Side-chain replacements in a minibinder for a HEPN domain protein

The target is a HEPN domain-containing protein from Bacillaceae.

Target sequence: MQETVVDKLYEDNKSLLKFLEENSEISFQQDMDNKLKKILIVCSASYFEKEITDLLKKYFILKTGENNEIVSFLSNKAINRQYHTYFDWNGNNINKFLGLFGEKFKQQSLEEIQKKELTPAIKAFLTLGELRNQLVHNNMATHYIEQTNEEVYDLYKQALRLILYFQTKFC

Starting binder sequence: LSGLSPKELKEYKKKKAQKELTGHVKKLRKLIKEISEEFGDGDFIWLFNEYDKLIKRIMKHLFS

Predicted structure:
Amino acid sequence: MQETVVDKLYEDNKSLLKFLEENSEISFQQDMDNKLKKILIVCSASYFEKEITDLLKKYFILKTGENNEIVSFLSNKAINRQYHTYFDWNGNNINKFLGLFGEKFKQQSLEEIQKKELTPAIKAFLTLGELRNQLVHNNMATHYIEQTNEEVYDLYKQALRLILYFQTKFC
Amino acid sequence: LSGLSPKELKEYKKKKAQKELTGHVKKLRKLIKEISEEFGDGDFIWLFNEYDKLIKRIMKHLFS
């Protein structure tokens, strides 16, 4: 598994927090932890949005044989400014997203998800998206996030399993 | 280091901590800037400003 920008961010976050703890700056360490985990949440969500939207663009090109106007239409109507509509962020499944590609695709994907035990990955993905939504739609400075930097990173690693599945599915 | 007075050792440790913190800050600031440019997400600008404010307070506290 190749290192991602989220992995790099987490390691740098951890190093700074460790430095503050080692220098007995516990109050600053707690304040920094609260800010850095919000950055990690937004970075994770942005990374997934880019990965999924890039996969869909490549998938459309693959399936349509490089027809520029067809790909352009699909990008404008199905990708651009549409990502957040793909998922029910408060739910526990991705059936809405899978259904966009038809019933046969959805049922085949659900069987693969069950076989690969991806339900925890789906739940982590939706949790990170909902945390990002809460930050964007509330006062980001004061909004309480109960997870630590490590817990956010664990959600990211679990959710990444879903992204890797999509990479194999949309090729 | 064994040849330093208590006062000299304290100043050595303080300067070492300042250098190390500056290194952490510089690395994180660079990475956050790269992320903001890659994703073009305005939420990173706000978060970066809050991060920068806290770092300035920490630097003032530790090294003033």
């Amino acid at each position: 598994m190749q290192e991602t920008v989220v992995d790099k961010l987490y390691e740098d976050n951890k190093s700074l927090l460790k430095f503050l703890e080692e220098n007995s700056e516990i109050s600053f360490q707690q304040d920094m932890d609260n800010k850095l985990k919000k950055i990690l949440i937004v970075c994770s969500a942005s990374y997934f949005e880019k990965e999924i939207t890039d996969l869909l663009k490549k998938y459309f090109i693959l399936k349509t044989g490089e027809n520029n106007e067809i790909v352009s239409f699909l990008s404008n109507k199905a990708i651009n400014r549409q990502y957040h509509t793909y998922f029910d962020w408060n739910g526990n499944n991705i059936n809405k997203f899978l259904g966009l590609f038809g019933e046969k695709f959805k049922q085949q994907s659900l069987e693969e998800i069950q076989k690969k035990e991806l339900t925890p990955a789906i739940k982590a993905f939706l949790t990170l998206g909902e945390l990002r939504n809460q930050l964007v739609h509330n006062n980001m400075a004061t909004h309480y996030i109960e997870q630590t930097n490590e817990e956010v990173y664990d959600l990211y690693k679990q959710a990444l399993r879903l992204i890797l599945y999509f990479q194999t599915k949309f090729c | 280091l064994s040849g330093l007075s208590p006062k000299e050792l304290k100043e050595y440790k303080k300067k070492k901590a300042q250098k190390e913190l500056t290194g952490h800050v510089k690395k994180l600031r660079k990475l956050i800037k790269e992320i903001s440019e890659e994703f073009g997400d305005g939420d990173f600008i706000w978060l970066f400003n809050e991060y920068d404010k806290l770092i300035k307070r920490i630097m003032k506290h530790l090294f003033s």

Every complex described here is a computed model, and every outcome is a prediction rather than a measurement.

1. Problem: What does Leu54Phe, in the binder's second helix, do to the starting design? Solution: It is predicted to be harmful. Both side chains lie against target Phe28, Asp31, Met32 and Lys35, so the ring finds no new partner and probably fits the space less well. The start remains the running best.

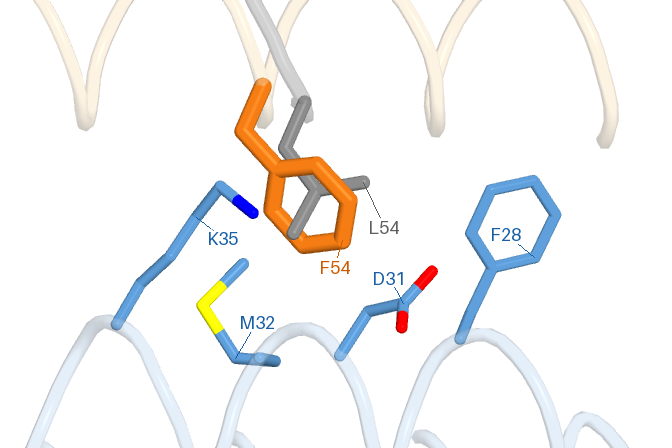
Leu54Phe beside target Phe28, Asp31, Met32 and Lys35, with the old side chain gray, the new one orange and target residues blue. Each close-up shows one of several predicted models, with close polar atoms joined by dashes; only those that persist from model to model count as bonds in the text.

2. Problem: How does Leu47Met/Tyr51Arg, also in the second helix, fare? Solution: The pair is predicted to be harmful and is dropped. Methionine keeps leucine's contacts with target Lys38, Ile39, Val42 and Met140, and arginine keeps tyrosine's with Met32, Leu36 and Ile39. Binder Lys27 loses its salt bridge to target Asp12. A charge among nonpolar neighbors may be costly, but neither replacement is tested alone.

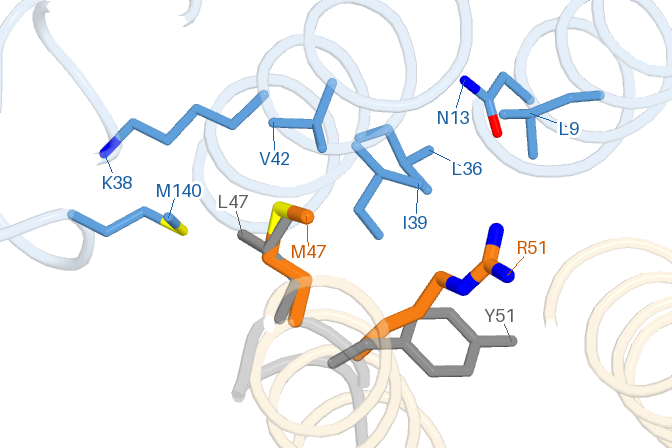
Leu47Met/Tyr51Arg near target Asn13, Leu36, Ile39, Val42 and Met140.

3. Problem: What follows from Leu47Gly/His61Leu? Solution: This is predicted to be very harmful, and the start stands. The binder cannot be placed reliably, so its new contacts are unknown. Glycine removes the side chain that met target Ile39 and Val42 and tends to destabilize helices, though replacing the histidine beside target Phe28 may also matter.

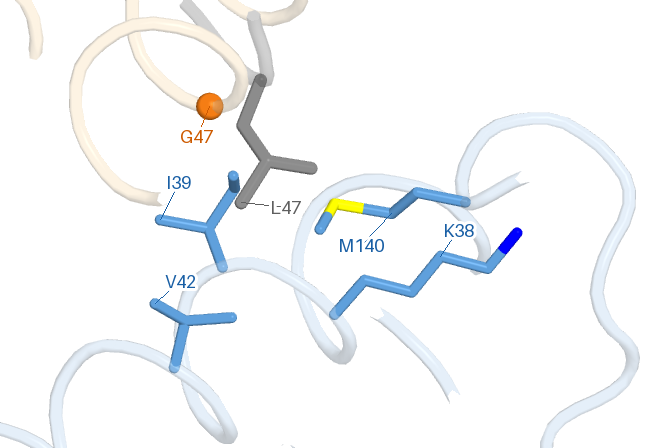
Leu47Gly with target Lys38, Ile39, Val42 and Met140.

4. Problem: What is the effect of Tyr51Gln? Solution: It is predicted to be very helpful. Tyrosine rests against target Met32, Leu36 and Ile39. The smaller glutamine gives up Leu36, keeps the others and forms a hydrogen bond to target Asn13. A neutral amide seems to suit this polar spot in a nonpolar surface, satisfying the asparagine without a bulky ring or a charge. This design becomes the running best, and Gln51 is carried forward.

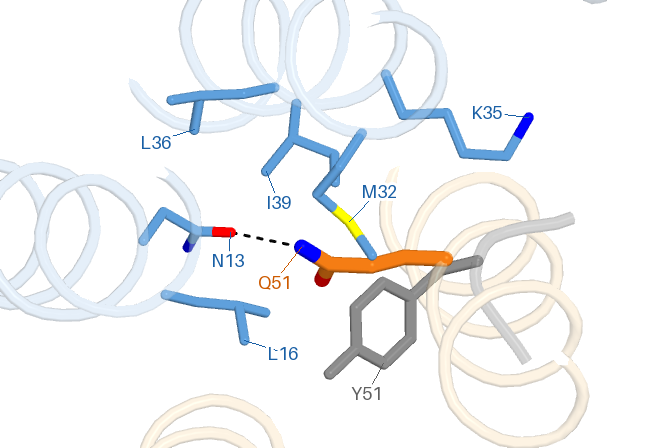
Tyr51Gln among target Asn13, Met32, Leu36 and Ile39.

5. Problem: How does the new running best respond to His61Tyr, near the end of the second helix? Solution: The replacement is predicted to be very harmful. Histidine touches target Phe28 and hydrogen-bonds to Glu25 in a target loop. Tyrosine retains only Phe28, perhaps because its hydroxyl sits too far out to serve the glutamate. The bond from binder Gln51 to target Asn13 also disappears. Histidine stays.

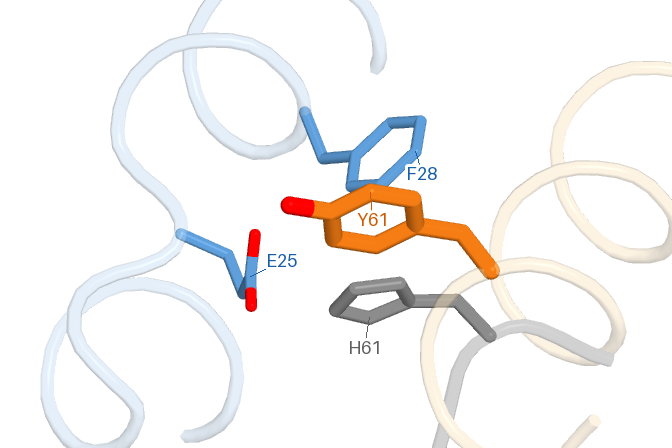
His61Tyr next to target Glu25 and Phe28.

6. Problem: What does Leu54Phe do with Gln51 in place? Solution: Here it is predicted to be very harmful, so leucine is kept. The ring still meets target Asp31, Met32 and Lys35 but loses Phe28, while binder Gln51 parts from target Asn13 and Met32. Extra bulk one helical turn from the glutamine plausibly displaces it.

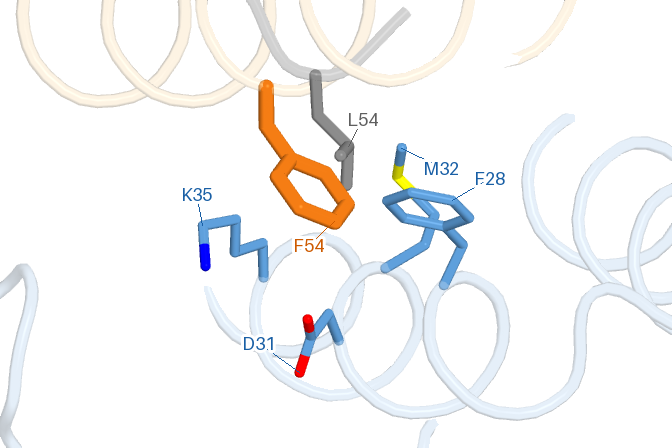
Leu54Phe against target Phe28, Asp31, Met32 and Lys35.

7. Problem: How does Asp43Val/Ile55Tyr, in the second helix, compare with the running best? Solution: It is predicted to be harmful and is set aside. Valine touches target Val42 and Met140 but cannot reproduce aspartate's salt bridge to target Arg132. Binder position 55 only grazes target Met32 with either side chain. The missing charge pair is a likely cause, although the two effects cannot be separated.

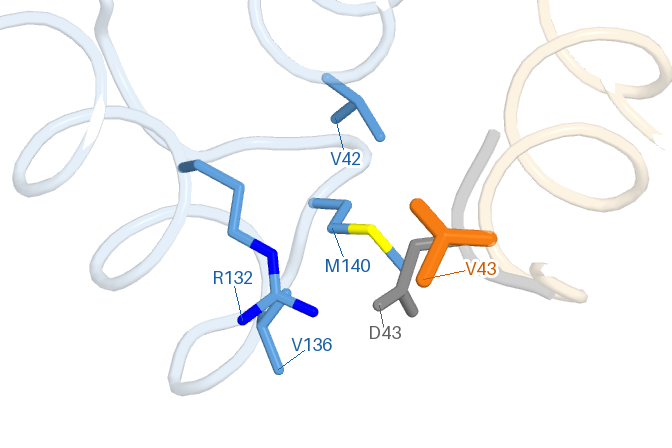
Asp43Val near target Val42, Arg132, Val136 and Met140.

8. Problem: What comes of Leu47Ile/Glu50Arg? Solution: Together they are predicted to be very harmful, and neither is kept. Isoleucine holds target Ile39, Val42 and Met140 but loses Lys38. Arginine, like the glutamate before it, only brushes target Lys35, and binder Gln51 loses its bond to target Asn13. Altered branching or a positive charge near the lysine could be responsible.

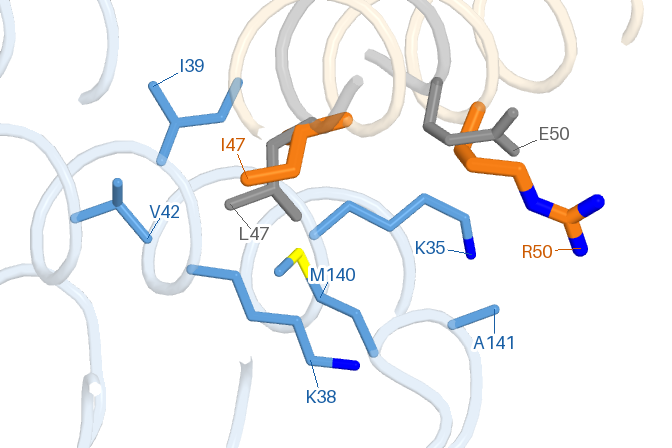
Leu47Ile/Glu50Arg with target Lys35, Lys38, Ile39, Val42, Met140 and Ala141.

9. Problem: What happens with Leu31Ile/His61Arg, one replacement in each helix? Solution: The combination is predicted to be very harmful. Isoleucine adds target Asp12 to leucine's partners Lys8 and Leu9, and arginine turns the hydrogen bond with target Glu25 into a salt bridge. However, binder Ile35 leaves target Leu9, and binder Asp41 loses its hydrogen bond to target Ser46. Local gains may come at the expense of the wider fit. The running best holds.

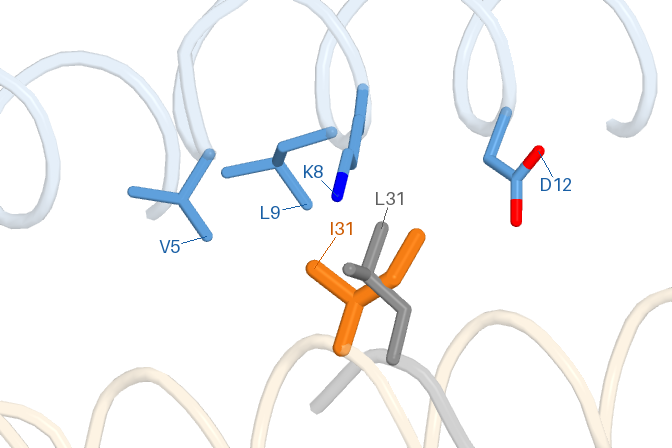
Leu31Ile beside target Val5, Lys8, Leu9 and Asp12.

10. Problem: What is the outcome of His24Leu in the first helix? Solution: It is predicted to be harmless, about level with the running best, and is not adopted. Histidine lies across target Ser15, Leu16 and Phe19, while leucine covers only Ser15 and Phe19. A neutral side chain of similar size appears sufficient here.

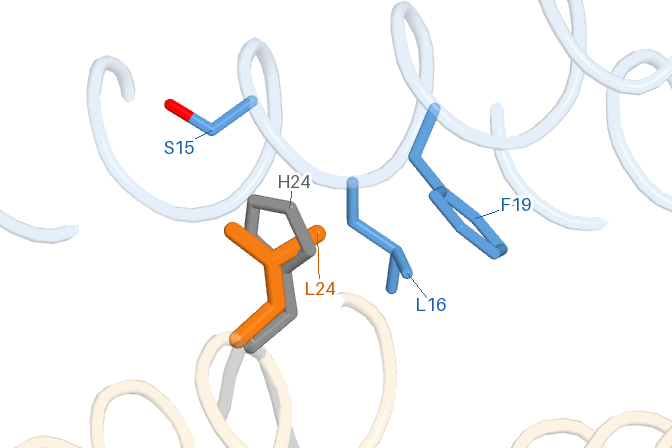
His24Leu facing target Ser15, Leu16 and Phe19.

11. Problem: And His24Arg, at the same position? Solution: Arginine is predicted to be very harmful and is discarded. It gains a hydrogen bond to target Ser15 and loses Leu16, while binder Leu28 and Gln51 both separate from target Asn13. Since leucine gives up Leu16 without penalty, arginine's length or charge is the likelier cause.

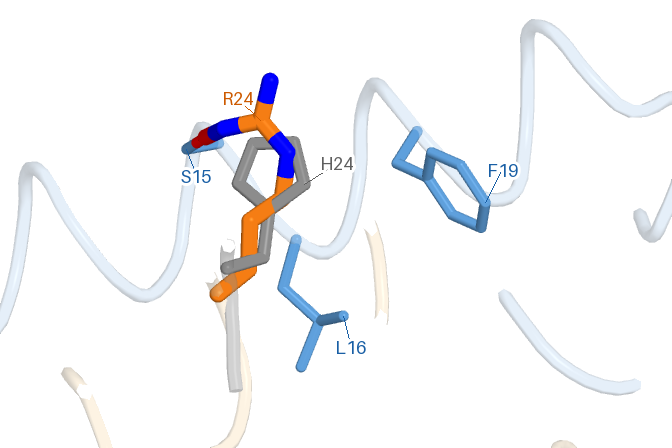
His24Arg facing target Ser15, Leu16 and Phe19.

12. Problem: How does Phe39Tyr, at the end of the first helix, fare? Solution: The added hydroxyl is predicted to be harmless. Tyrosine loses target Cys43 but preserves the ring's contacts with Val5, Ser46, Tyr47 and Lys50, suggesting that the shared aromatic ring does the work. With no clear gain, phenylalanine stays.

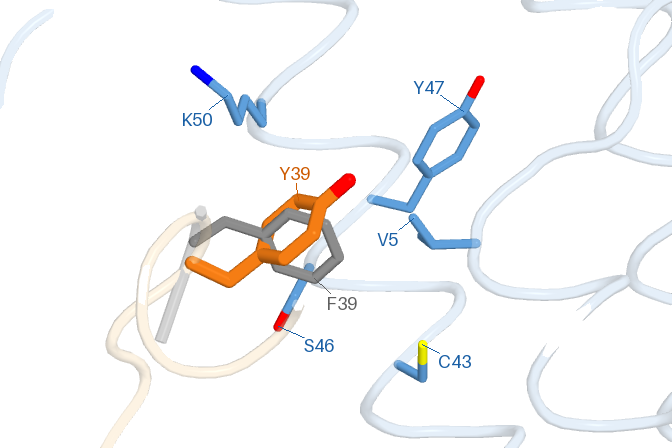
Phe39Tyr among target Val5, Cys43, Ser46, Tyr47 and Lys50.

13. Problem: What does Arg57Trp/His61Asn do? Solution: It is predicted to be very harmful and goes no further. Tryptophan settles against target Phe28, which arginine scarcely reached, but asparagine loses histidine's bond to target Glu25 and most of its contact with Phe28. Binder Gln51 also lets go of target Asn13 and Met32. Either the larger ring or the shorter amide could be at fault.

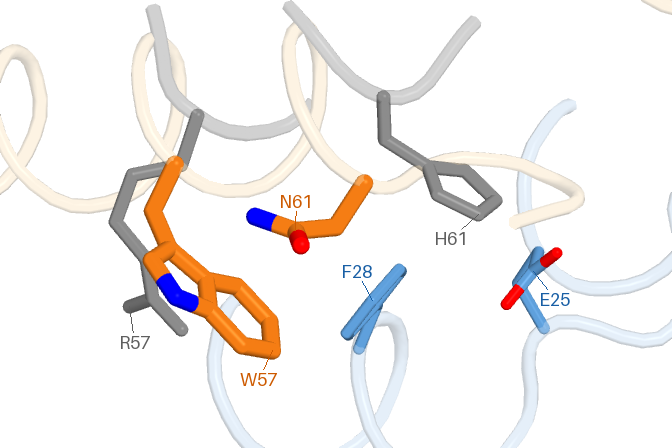
Arg57Trp/His61Asn near target Glu25 and Phe28.

14. Problem: What results from Phe44Trp/Ile58His, toward opposite ends of the second helix? Solution: This pair is predicted to be very harmful. Tryptophan keeps target Val42 and Cys43, adds Ile39 and hydrogen-bonds to Ser46, while binder Asp41 loses its own bond to that serine. Histidine stays by target Phe28 but trades Leu20 for Ser27 and a hydrogen bond to Asp31. The new bonds may not repay the lost bond and nonpolar contact. Neither replacement is retained.

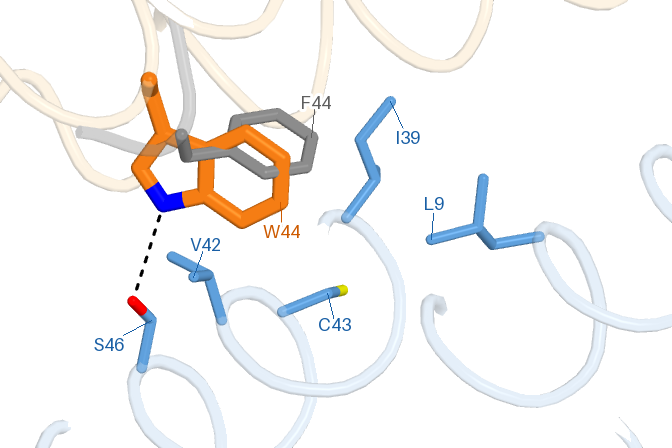
Phe44Trp with target Leu9, Ile39, Val42, Cys43 and Ser46.

15. Problem: What about Asp41Ser, in the loop between the binder's helices? Solution: It is predicted to be harmful, so aspartate remains. Aspartate hydrogen-bonds to target Ser46, whereas serine makes no lasting contact with the target, probably because it is too short. Binder Gln51 also loses target Asn13 and Met32.

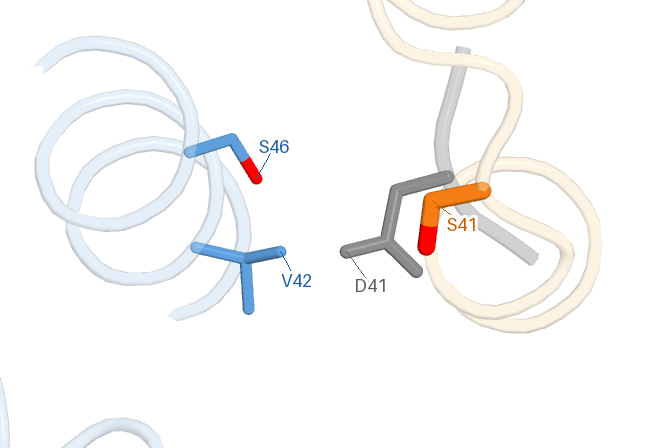
Asp41Ser beside target Val42 and Ser46.

16. Problem: How does Ala17Tyr, in the first helix, affect the running best? Solution: Tyrosine is predicted to be very harmful. It keeps alanine's contact with target Phe19 and reaches Asn23, but binder Gln51 loses its bond to target Asn13 and binder Leu54 leaves target Phe28. A large ring here may shift how the helices sit. Alanine is kept.

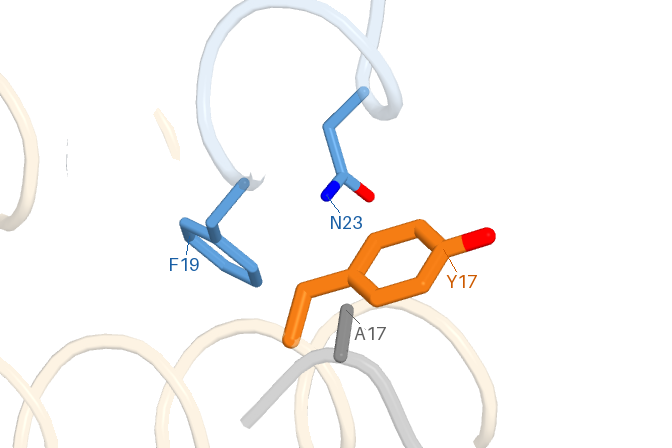
Ala17Tyr next to target Phe19 and Asn23.

17. Problem: What is the effect of Leu31Met? Solution: It is predicted to be very harmful, and leucine stays. Like isoleucine earlier, methionine adds target Asp12 to Lys8 and Leu9, while binder Ile35 loses target Leu9. The bond from binder Gln51 to target Asn13 goes too. Leucine's particular shape seems to let its neighbors seat properly.

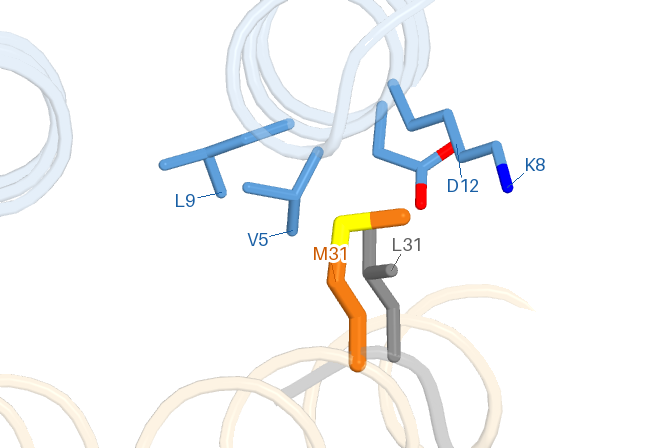
Leu31Met beside target Val5, Lys8, Leu9 and Asp12.

18. Problem: How does Leu28Ile/Leu62Phe, in the first and second helices respectively, fare? Solution: The pair is predicted to be helpful and becomes the running best. Isoleucine keeps leucine's contacts with target Asp12, Asn13 and Leu16. Phenylalanine extends from target Phe19 to Asn23 and Glu25, although binder Lys27 loses its salt bridge to target Asp12. The ring's broader coverage may explain the gain, but neither replacement can be credited alone.

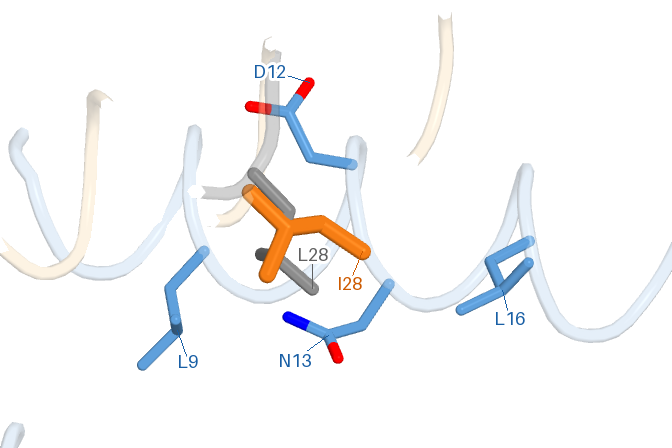
Leu28Ile among target Leu9, Asp12, Asn13 and Leu16.

The best design overall carries Leu28Ile/Tyr51Gln/Leu62Phe and is predicted to be a large improvement on the start.

Final binder sequence: LSGLSPKELKEYKKKKAQKELTGHVKKIRKLIKEISEEFGDGDFIWLFNEQDKLIKRIMKHFFS

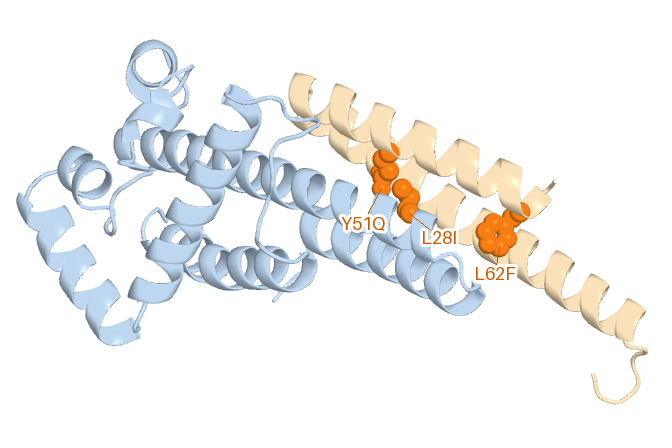
The final complex, with the target pale blue, the binder pale orange and the side chains of Leu28Ile/Tyr51Gln/Leu62Phe as orange spheres.

The predictions favor a largely nonpolar binder face with well-placed polar groups. The clearest preference is for glutamine at binder position 51, bonded to target Asn13. They also favor binder Asp41 for target Ser46, binder His61 for target Glu25 and, less certainly, binder Asp43 for target Arg132. Among the binder's nonpolar positions, leucine suits 31 and 54, alanine suits 17, and 39 accepts phenylalanine or tyrosine, while position 24 takes histidine or leucine. Support for binder Ile28, Phe44, Leu47, Ile58 and Phe62 comes only from paired replacements. The models argue against large rings at 17 and 54, arginine at 24, methionine at 31 and tyrosine at 51 or 61, and against gaining a local contact at the cost of the hydrogen bonds to target Asn13 and Ser46.